Nanobody variants against the decarboxylase NovR

The target was the decarboxylase NovR from Gammaproteobacteria: MSDTIQQDANNMAIGAGKFNIPMPPTFTDKFAQRQYEKQRLAAGFRAFALHQFDEGLAGHITLRDCIEPDTFWVNPLGIHFSMIKASDLVRIDHKGNIIDGAHAVNNAAFAIHSRVHMARPDVNAVAHAHTKYGRAFSALGELLKPISQDACMFYENHGLFETFTGVVAHKDEGDMIAQALGEHSAVILQNHGLITVGSSVDAAVANFILMDSCCQSQLLAQAAGPLTLIGHDTALKTKAANGSDLVTWGNFQPLYSMLHASDPSFLA

The starting nanobody, numbered sequentially along its chain, was: QLQLVESGGGLVQAGGSMRLSCAASGTSDPLSMGWHRQAPGKQRELVAKIAREIILLDDSVKGRFTISRDNTKNTVYLQMNSLKVEDTAVYYCAALVKVGDYQKYWGQGTQVTVSS

A model of the two together, with the target as the first chain:
């Protein structure tokens, strides 16, 4: 695993000569780590606003706390994603109790995200929104196909949670979604939207933006005619080359830099 | 380091039952434990996982397989009932631990062969 990650980073640098691959920071001070990760979560909401993944009260990104890992940071109710600052974030426990923060939260998002975090201890961030293309694609009841290099990231790496006929709210819906997610990076919620996960907010958000784009691309390609698919072995090789934690984290960094240069108020 | 010691594999007739066990020993307690299987010529796939109170089971084994964990120590069991020929595979115990980064450890695997 670590040798593969180092090889991927080195391969990305080859064409640029003496280019150092950006690396995620490391921390010895857990309170500094917490503040950094909260700032990245706020930036994630700014990225969602930029991509118009901000319709109504439906979108959520949760971040596992690095000091108390059975608690999670979440967006406040009633603040638009473009206005969220790190200081606006709310920390909640497994039962939905507010531990830290001055704002109300949407308890429905808690139920789903909490169960995903519990089923996947390696997942530090869960992202969800009702996007135009995610909603449209989710209505097909199908998985994304390996039609492009980008789509290979999800090849044998996303699931489908099927909505029961009629309107049904189960208390363990979060468990059923966690089951459909399995060990993958993403799940399509049929007739609903998309969920992506990551070991960081940066990775979860990068995966989300990419998945939404893949939904759009597949919808457009299917409307134009029969698909030509990337073969199984090639799709797996492409995923392995492009899907490492380092590459996924790195995919967010240009967007983060632009957000920071445009309006760094999310750091507060 | 973590060591995973599997036991319980072997030959069984279709319709029969078998129990696999996996004991984890080492310096870190696993965050999750579970079973993957690999049939000849196929990729390793998740069969069952337990993380805290969350249990995940592959759709192909629901109703037939049950996973449980010994609350006293890091041992996981896979009870396999109503076995089918297509369940034939090498079964690997897996455990997830955090040692700085998250790391997945694997057992050596145990062969399960279901005869018709």
């Amino acid at each position: 695993m670590s040798d593969t990650i180092q090889q991927d980073a080195n391969n990305m640098a080859i064409g640029a000569g003496k280019f150092n691959i950006p690396m995620p920071p490391t921390f010895t001070d857990k309170f500094a780590q917490r503040q950094y990760e909260k700032q990245r979560l706020a930036a994630g909401f700014r990225a969602f606003a930029l991509h118009q993944f901000d319709e109504g009260l439906a979108g959520h990104i949760t971040l596992r706390d690095c000091i108390e890992p059975d608690t999670f940071w979440v967006n406040p109710l009633g603040i638009h994603f473009s206005m969220i600052k790190a200081s606006d974030l709310v920390r909640i426990d497994h039962k939905g109790n507010i531990i830290d923060g001055a704002h109300a939260v949407n308890n429905a998002a808690f139920a789903i995200h909490s169960r995903v975090h519990m089923a996947r201890p390696d997942v530090n961030a869960v992202a969800h929104a009702h996007t135009k293309y995610g909603r449209a694609f989710s209505a097909l009841g199908e998985l994304l196909k390996p039609i492009s290099q980008d789509a290979c990231m999800f090849y044998e790496n996303h699931g489908l949670f099927e909505t029961f006929t009629g309107v049904v709210a189960h208390k363990d819906e979060g468990d059923m979604i966690a089951q459909a997610l399995g060990e993958h990076s993403a799940v399509i919620l049929q007739n609903h939207g998309l969920i992506t996960v990551g070991s960081s907010v940066d990775a979860a958000v990068a995966n989300f933006i990419l998945m939404d784009s893949c939904c759009q691309s597949q919808l457009l390609a299917q409307a134009a005619g029969p698909l030509t698919l990337i073969g199984h072995d090639t799709a797996l090789k492409t995923k392995a080359a492009n899907g490492s934690d380092l590459v996924t984290w790195g995919n967010f960094q240009p967007l983060y830099s632009m957000l920071h240069a445009s309006d760094p108020s999310f750091l507060a | 380091q973590l060591q995973l010691v599997e036991s319980g594999g072997g030959l069984v007739q279709a319709g029969g039952s078998m129990r696999l066990s996996c004991a984890a020993s080492g310096t870190s307690d696993p965050l999750s434990m579970g079973w993957h299987r690999q049939a000849p010529g196929k990729q390793r796939e998740l069969v069952a996982k337990i993380a805290r109170e969350i249990i995940l089971l592959d759709d192909s084994v629901k109703g037939r397989f049950t996973i449980s964990r010994d609350n006293t120590k890091n041992t996981v069991y896979l009870q396999m009932n109503s076995l089918k020929v297509e369940d034939t595979a090498v079964y690997y115990c897996a455990a997830l631990v955090k040692v700085g980064d998250y790391q997945k450890y694997w057992g050596q695997g145990t062969q399960v062969t279901v005869s018709s």

All structures and binding outcomes described here came from computed models of the complex, not from measurement.

The first variant carried K49N, and predicted affinity fell. In the starting design, Lys49 of the binder's CDR2 formed a salt bridge with target Glu183 and a hydrogen bond to the backbone of target Ala119, despite lying near the target's positively charged Arg120. The variant could not be placed reliably, but a short, neutral asparagine probably could not replace those interactions. The starting design remained the incumbent.

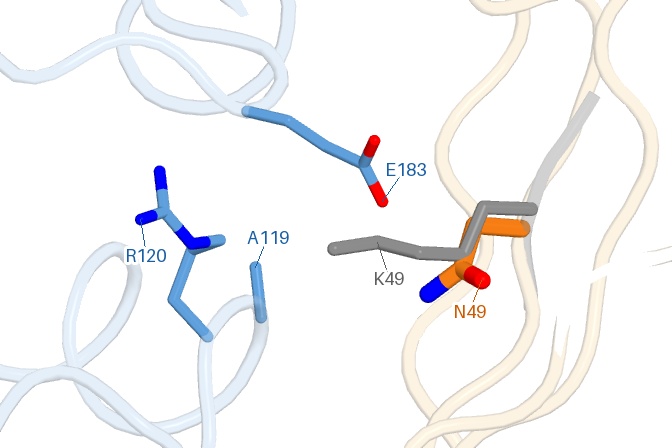
K49N is shown with target Ala119, Arg120 and Glu183, with the old side chain in gray, the new one in orange and target residues in blue. In every panel, a dashed line is a polar contact in that particular model; the discussion ignores those that don't recur across predictions.

With A51F+L96S, predicted affinity was far lower. Binder Ala51 had rested against target Ala119, and Leu96 in CDR3 against target Pro121 and Asp122. No dependable binding mode emerged. Crowding by phenylalanine and loss of the leucine surface were both plausible causes, and both edits were discarded.

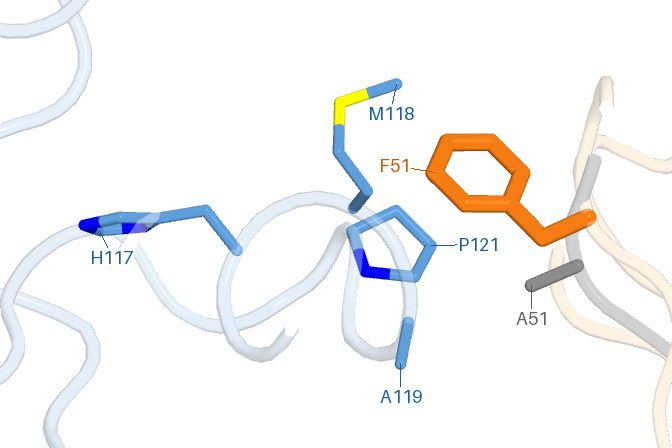
The A51F edit is shown with target His117, Met118, Ala119 and Pro121.

The CDR3 edit Y102R was computed to be favorable. Tyrosine had contacted target Pro121 and Asp122 and hydrogen-bonded to the proline's backbone. Arginine kept the Asp122 contact and formed salt bridges with both Asp122 and Asp245 of the target, which apparently outweighed its proximity to target Arg120. Elsewhere, binder His36 gained a hydrogen bond to target Glu183, and binder Val99 met target Arg64. This variant became the incumbent.

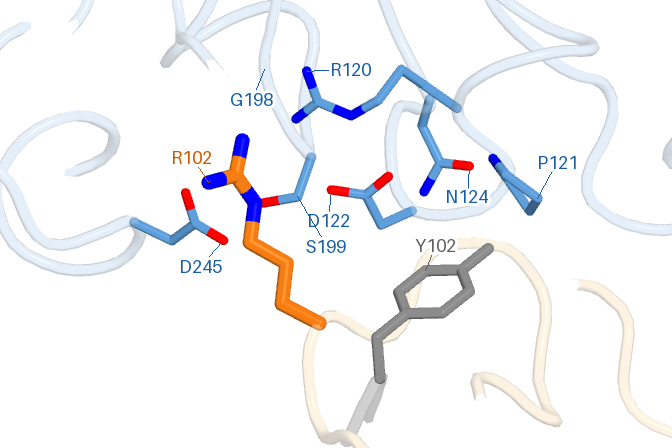
Y102R is shown among target residues including Arg120, Pro121, Asp122 and Asp245.

D101V+R102K left predicted affinity essentially unchanged. Binder Asp101 had only grazed target Asp122, and valine found no consistent partner. Lys102 gave up the arginine's salt bridges and instead hydrogen-bonded to target Asn124 and the Pro121 backbone, near the like charge of target Arg64. These exchanges may have roughly balanced, although neither edit was tested alone. The incumbent kept Asp101 and Arg102.

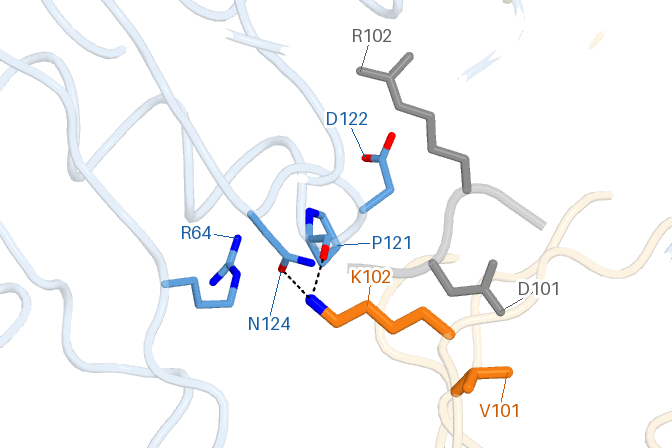
D101V+R102K is shown with target Arg64, Pro121, Asp122 and Asn124, with the old binder laid onto the new pose.

Predicted affinity rose with R52N in CDR2. Arginine had formed a salt bridge with target Asp70 and touched target Met118. Asparagine lost the bridge but stayed against Met118 and hydrogen-bonded to its backbone, while binder Ala51 lost contact with target Ala119. A compact polar group bonded to the main chain may have suited this helical site better than a long, flexible cation. R52N joined Y102R in the incumbent.

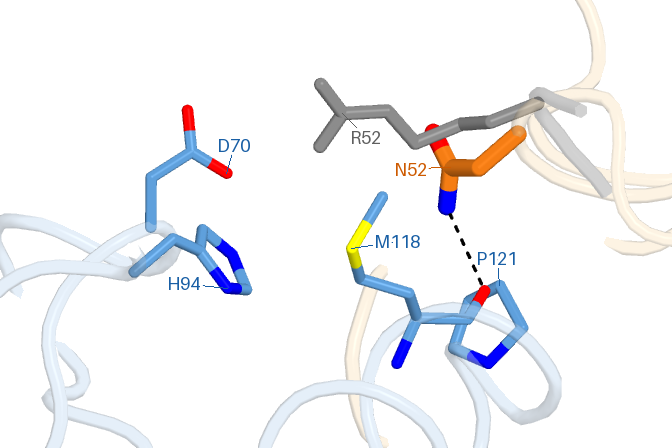
R52N is shown with target Asp70, His94, Met118 and Pro121.

The I54G variant was expected to be a much weaker binder. Ile54 in CDR2 had lain across Arg115, Met118 and Ala119 on a target helix, and without it the model found no convincing arrangement. Glycine presumably removed a nonpolar anchor and may also have loosened the loop. Isoleucine was retained.

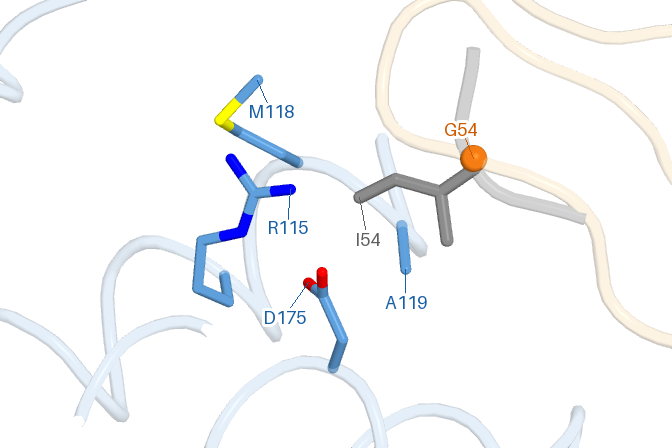
I54G is shown with target Arg115, Met118, Ala119 and Asp175, with the variant laid onto the earlier pose.

With N52I, predicted affinity fell sharply. Binder Asn52 had both touched target Met118 and bonded to its backbone, whereas the isoleucine variant's placement was uncertain. Isoleucine is branched close to the main chain and, unlike asparagine or the earlier arginine, offers no polar side-chain interaction. Either feature could have explained the loss, and Asn52 stayed.

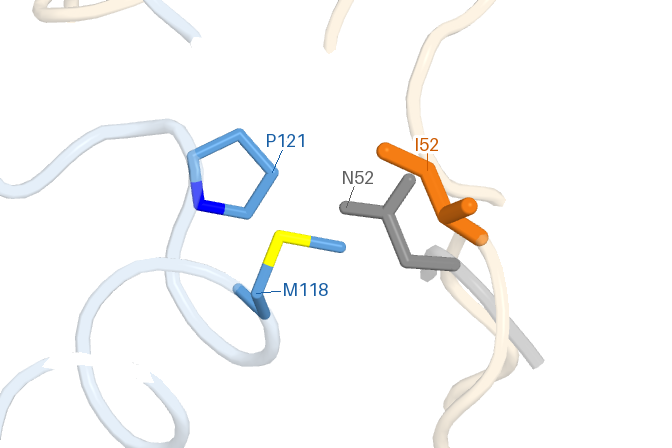
N52I is shown beside target Met118 and Pro121.

G100K, in CDR3, was computed to be unfavorable. Glycine had shared a main-chain hydrogen bond with target Pro121, whereas lysine made no lasting contact. Binder Val99 also lost its contacts with target Arg64 and Pro69, and binder Lys62 its packing against target Gln179, suggesting that the disturbance spread beyond the edited residue. The incumbent was unchanged.

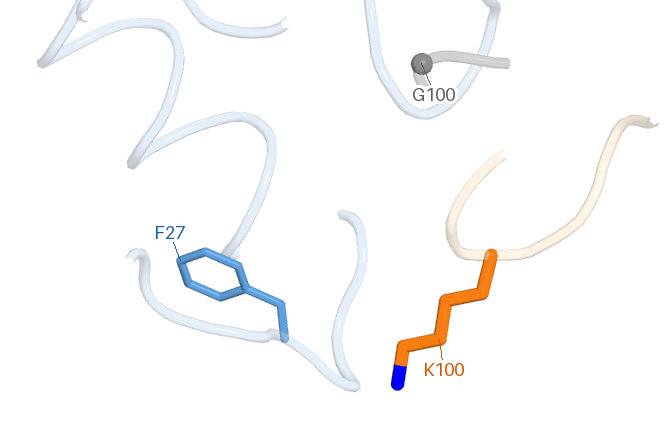
G100K is shown with target Phe27, with the old binder laid onto the new pose.

At the same position, G100R was expected to reduce affinity. Arginine preserved the main-chain bond to target Pro121 and added several interactions with the target: a salt bridge to Glu37, hydrogen bonds to Asn124 and the Arg64 backbone, and contact with Cys66. These gains did not explain the result. Since both substitutions fared worse, the loop may have preferred glycine's conformational freedom or disfavored another positive charge. Gly100 was kept.

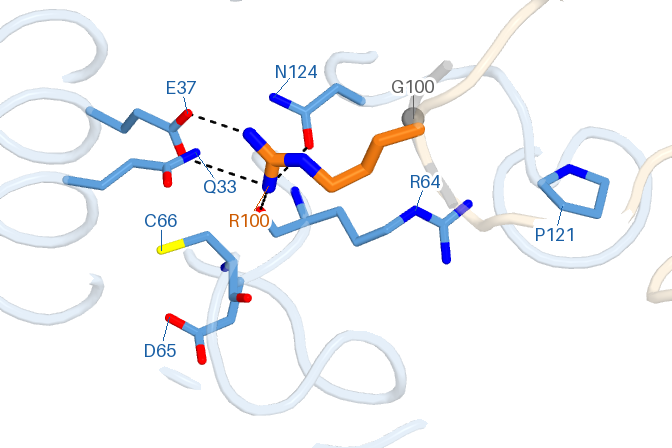
G100R is shown among target residues including Glu37, Arg64, Cys66, Pro121 and Asn124.

For I55Y in CDR2, predicted affinity was lower. The backbone of binder Ile55 had hydrogen-bonded to target Gln179, which tyrosine only brushed. Because the lost bond belonged to the main chain, isoleucine probably helped indirectly, by holding the local backbone in position. The edit was not carried forward.

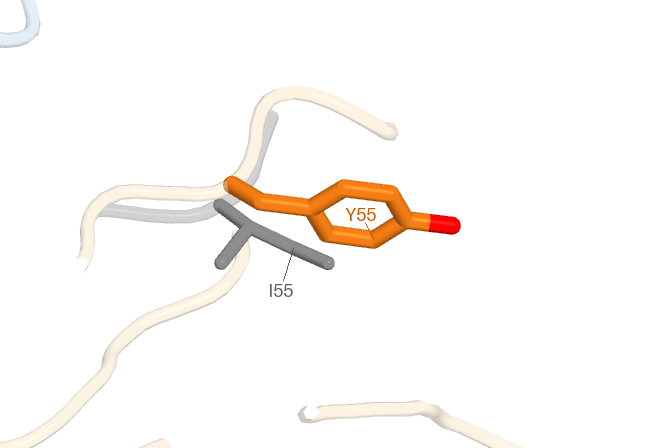
I55Y is shown with no target residue close enough to be drawn.

A51Y+L56F was computed to be strongly unfavorable. In the incumbent, binder Ala51 sat against target Pro121 and binder Leu56 against target Gly182; the variant gave no trustworthy pose. Both variants with an aromatic residue at position 51 had now fared badly, hinting at limited room, but each carried a second edit that could have been responsible. The incumbent stood.

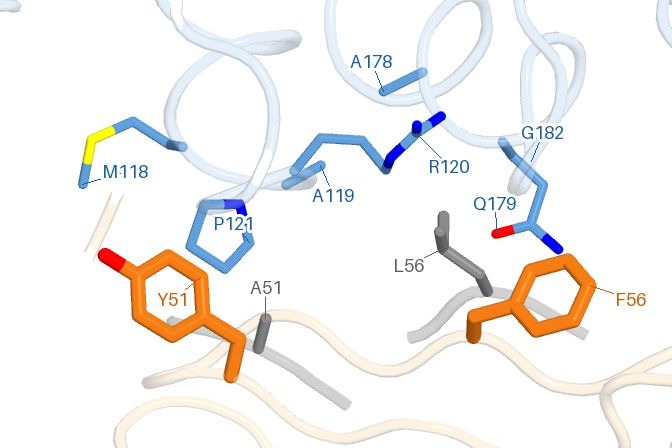
A51Y+L56F is shown among target residues including Ala119, Pro121, Gln179 and Gly182.

K49R+L96N was expected to enhance affinity. Binder Lys49 had formed a salt bridge with target Glu183 alone, whereas Arg49 bridged both Glu183 and Asp122, as its broad guanidinium group could allow. Binder Asn96 kept the leucine's contact with target Asp122 but not with Pro121. Nearby, binder Asp101 gained a main-chain hydrogen bond with target Asp122, and binder Arg102 reached target Val123 and the Glu183 backbone. The richer polar network probably accounted for the gain, though neither edit could be credited separately. Both entered the incumbent.

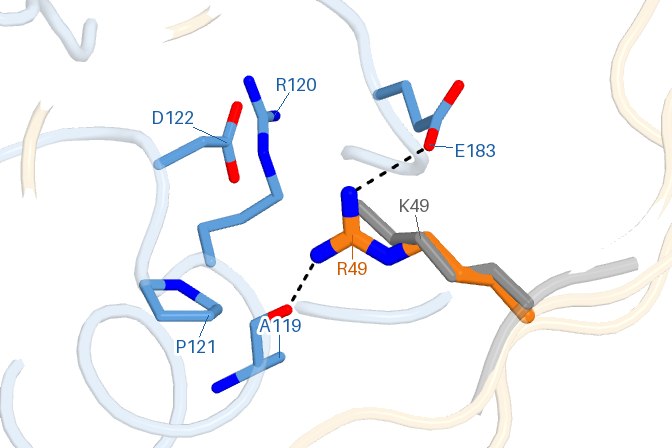
The K49R edit is shown with target Ala119, Arg120, Pro121, Asp122 and Glu183.

With D101Y, predicted affinity fell steeply. Binder Asp101 had engaged target Asp122 through its backbone, and the variant could not be positioned with confidence. Valine had been tolerated here alongside R102K in an earlier incumbent, so loss of charge was not necessarily the cause. The bulky ring may instead have displaced the loop. Asp101 remained.

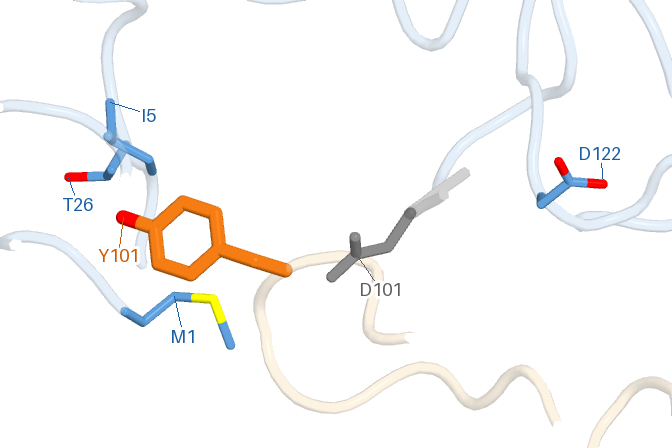
D101Y is shown with target Met1, Ile5, Thr26 and Asp122, with the variant laid onto the earlier pose.

The R49K+R102W variant was expected to be a far weaker binder. The two binder arginines had together formed salt bridges with target Asp122, Glu183 and Asp245, and Arg102 had also hydrogen-bonded to target Ser185. The new complex was too uncertain to interpret. Lys49 had served in earlier incumbents, which cast suspicion on the large, neutral tryptophan, but the edits were not separated. Neither was adopted.

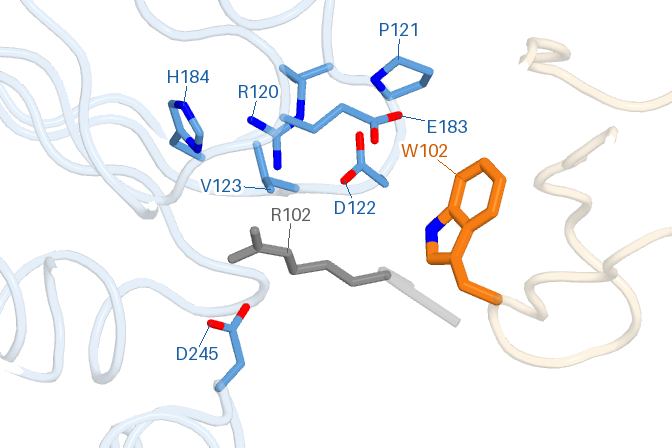
The R102W edit is shown with target residues including Asp122, Val123, Glu183 and Asp245, with the variant laid onto the earlier pose.

The best design overall carried K49R+R52N+L96N+Y102R, and its predicted affinity was far higher than that of the start: QLQLVESGGGLVQAGGSMRLSCAASGTSDPLSMGWHRQAPGKQRELVARIANEIILLDDSVKGRFTISRDNTKNTVYLQMNSLKVEDTAVYYCAANVKVGDRQKYWGQGTQVTVSS

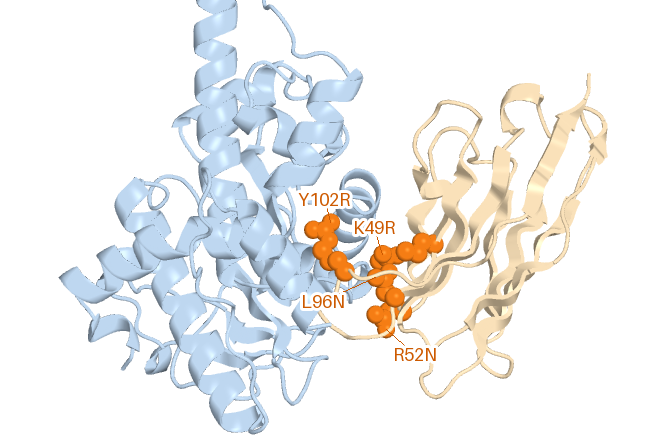
The whole final complex is shown with the target in pale blue, the binder in pale orange and the side chains that differ from the start as orange spheres.

The predictions favored a binder that met the target's acidic Asp122, Glu183 and Asp245 with positive side chains, best supplied by arginines at binder positions 49 and 102, with Asn96 and Lys104 alongside. Against the target helix bearing Arg115, Met118 and Ala119, they favored a nonpolar isoleucine at binder position 54 and a compact, hydrogen-bonding asparagine at 52. They also favored keeping binder Ile55, Gly100 and Asp101, which had engaged the target through their backbones. Changes to avoid in the binder were asparagine at 49, isoleucine at 52, glycine at 54, long cations at 100 and tyrosine at 55 or 101. Aromatic replacements at 51, 56 and 102 were also disfavored, although they were introduced only in paired edits.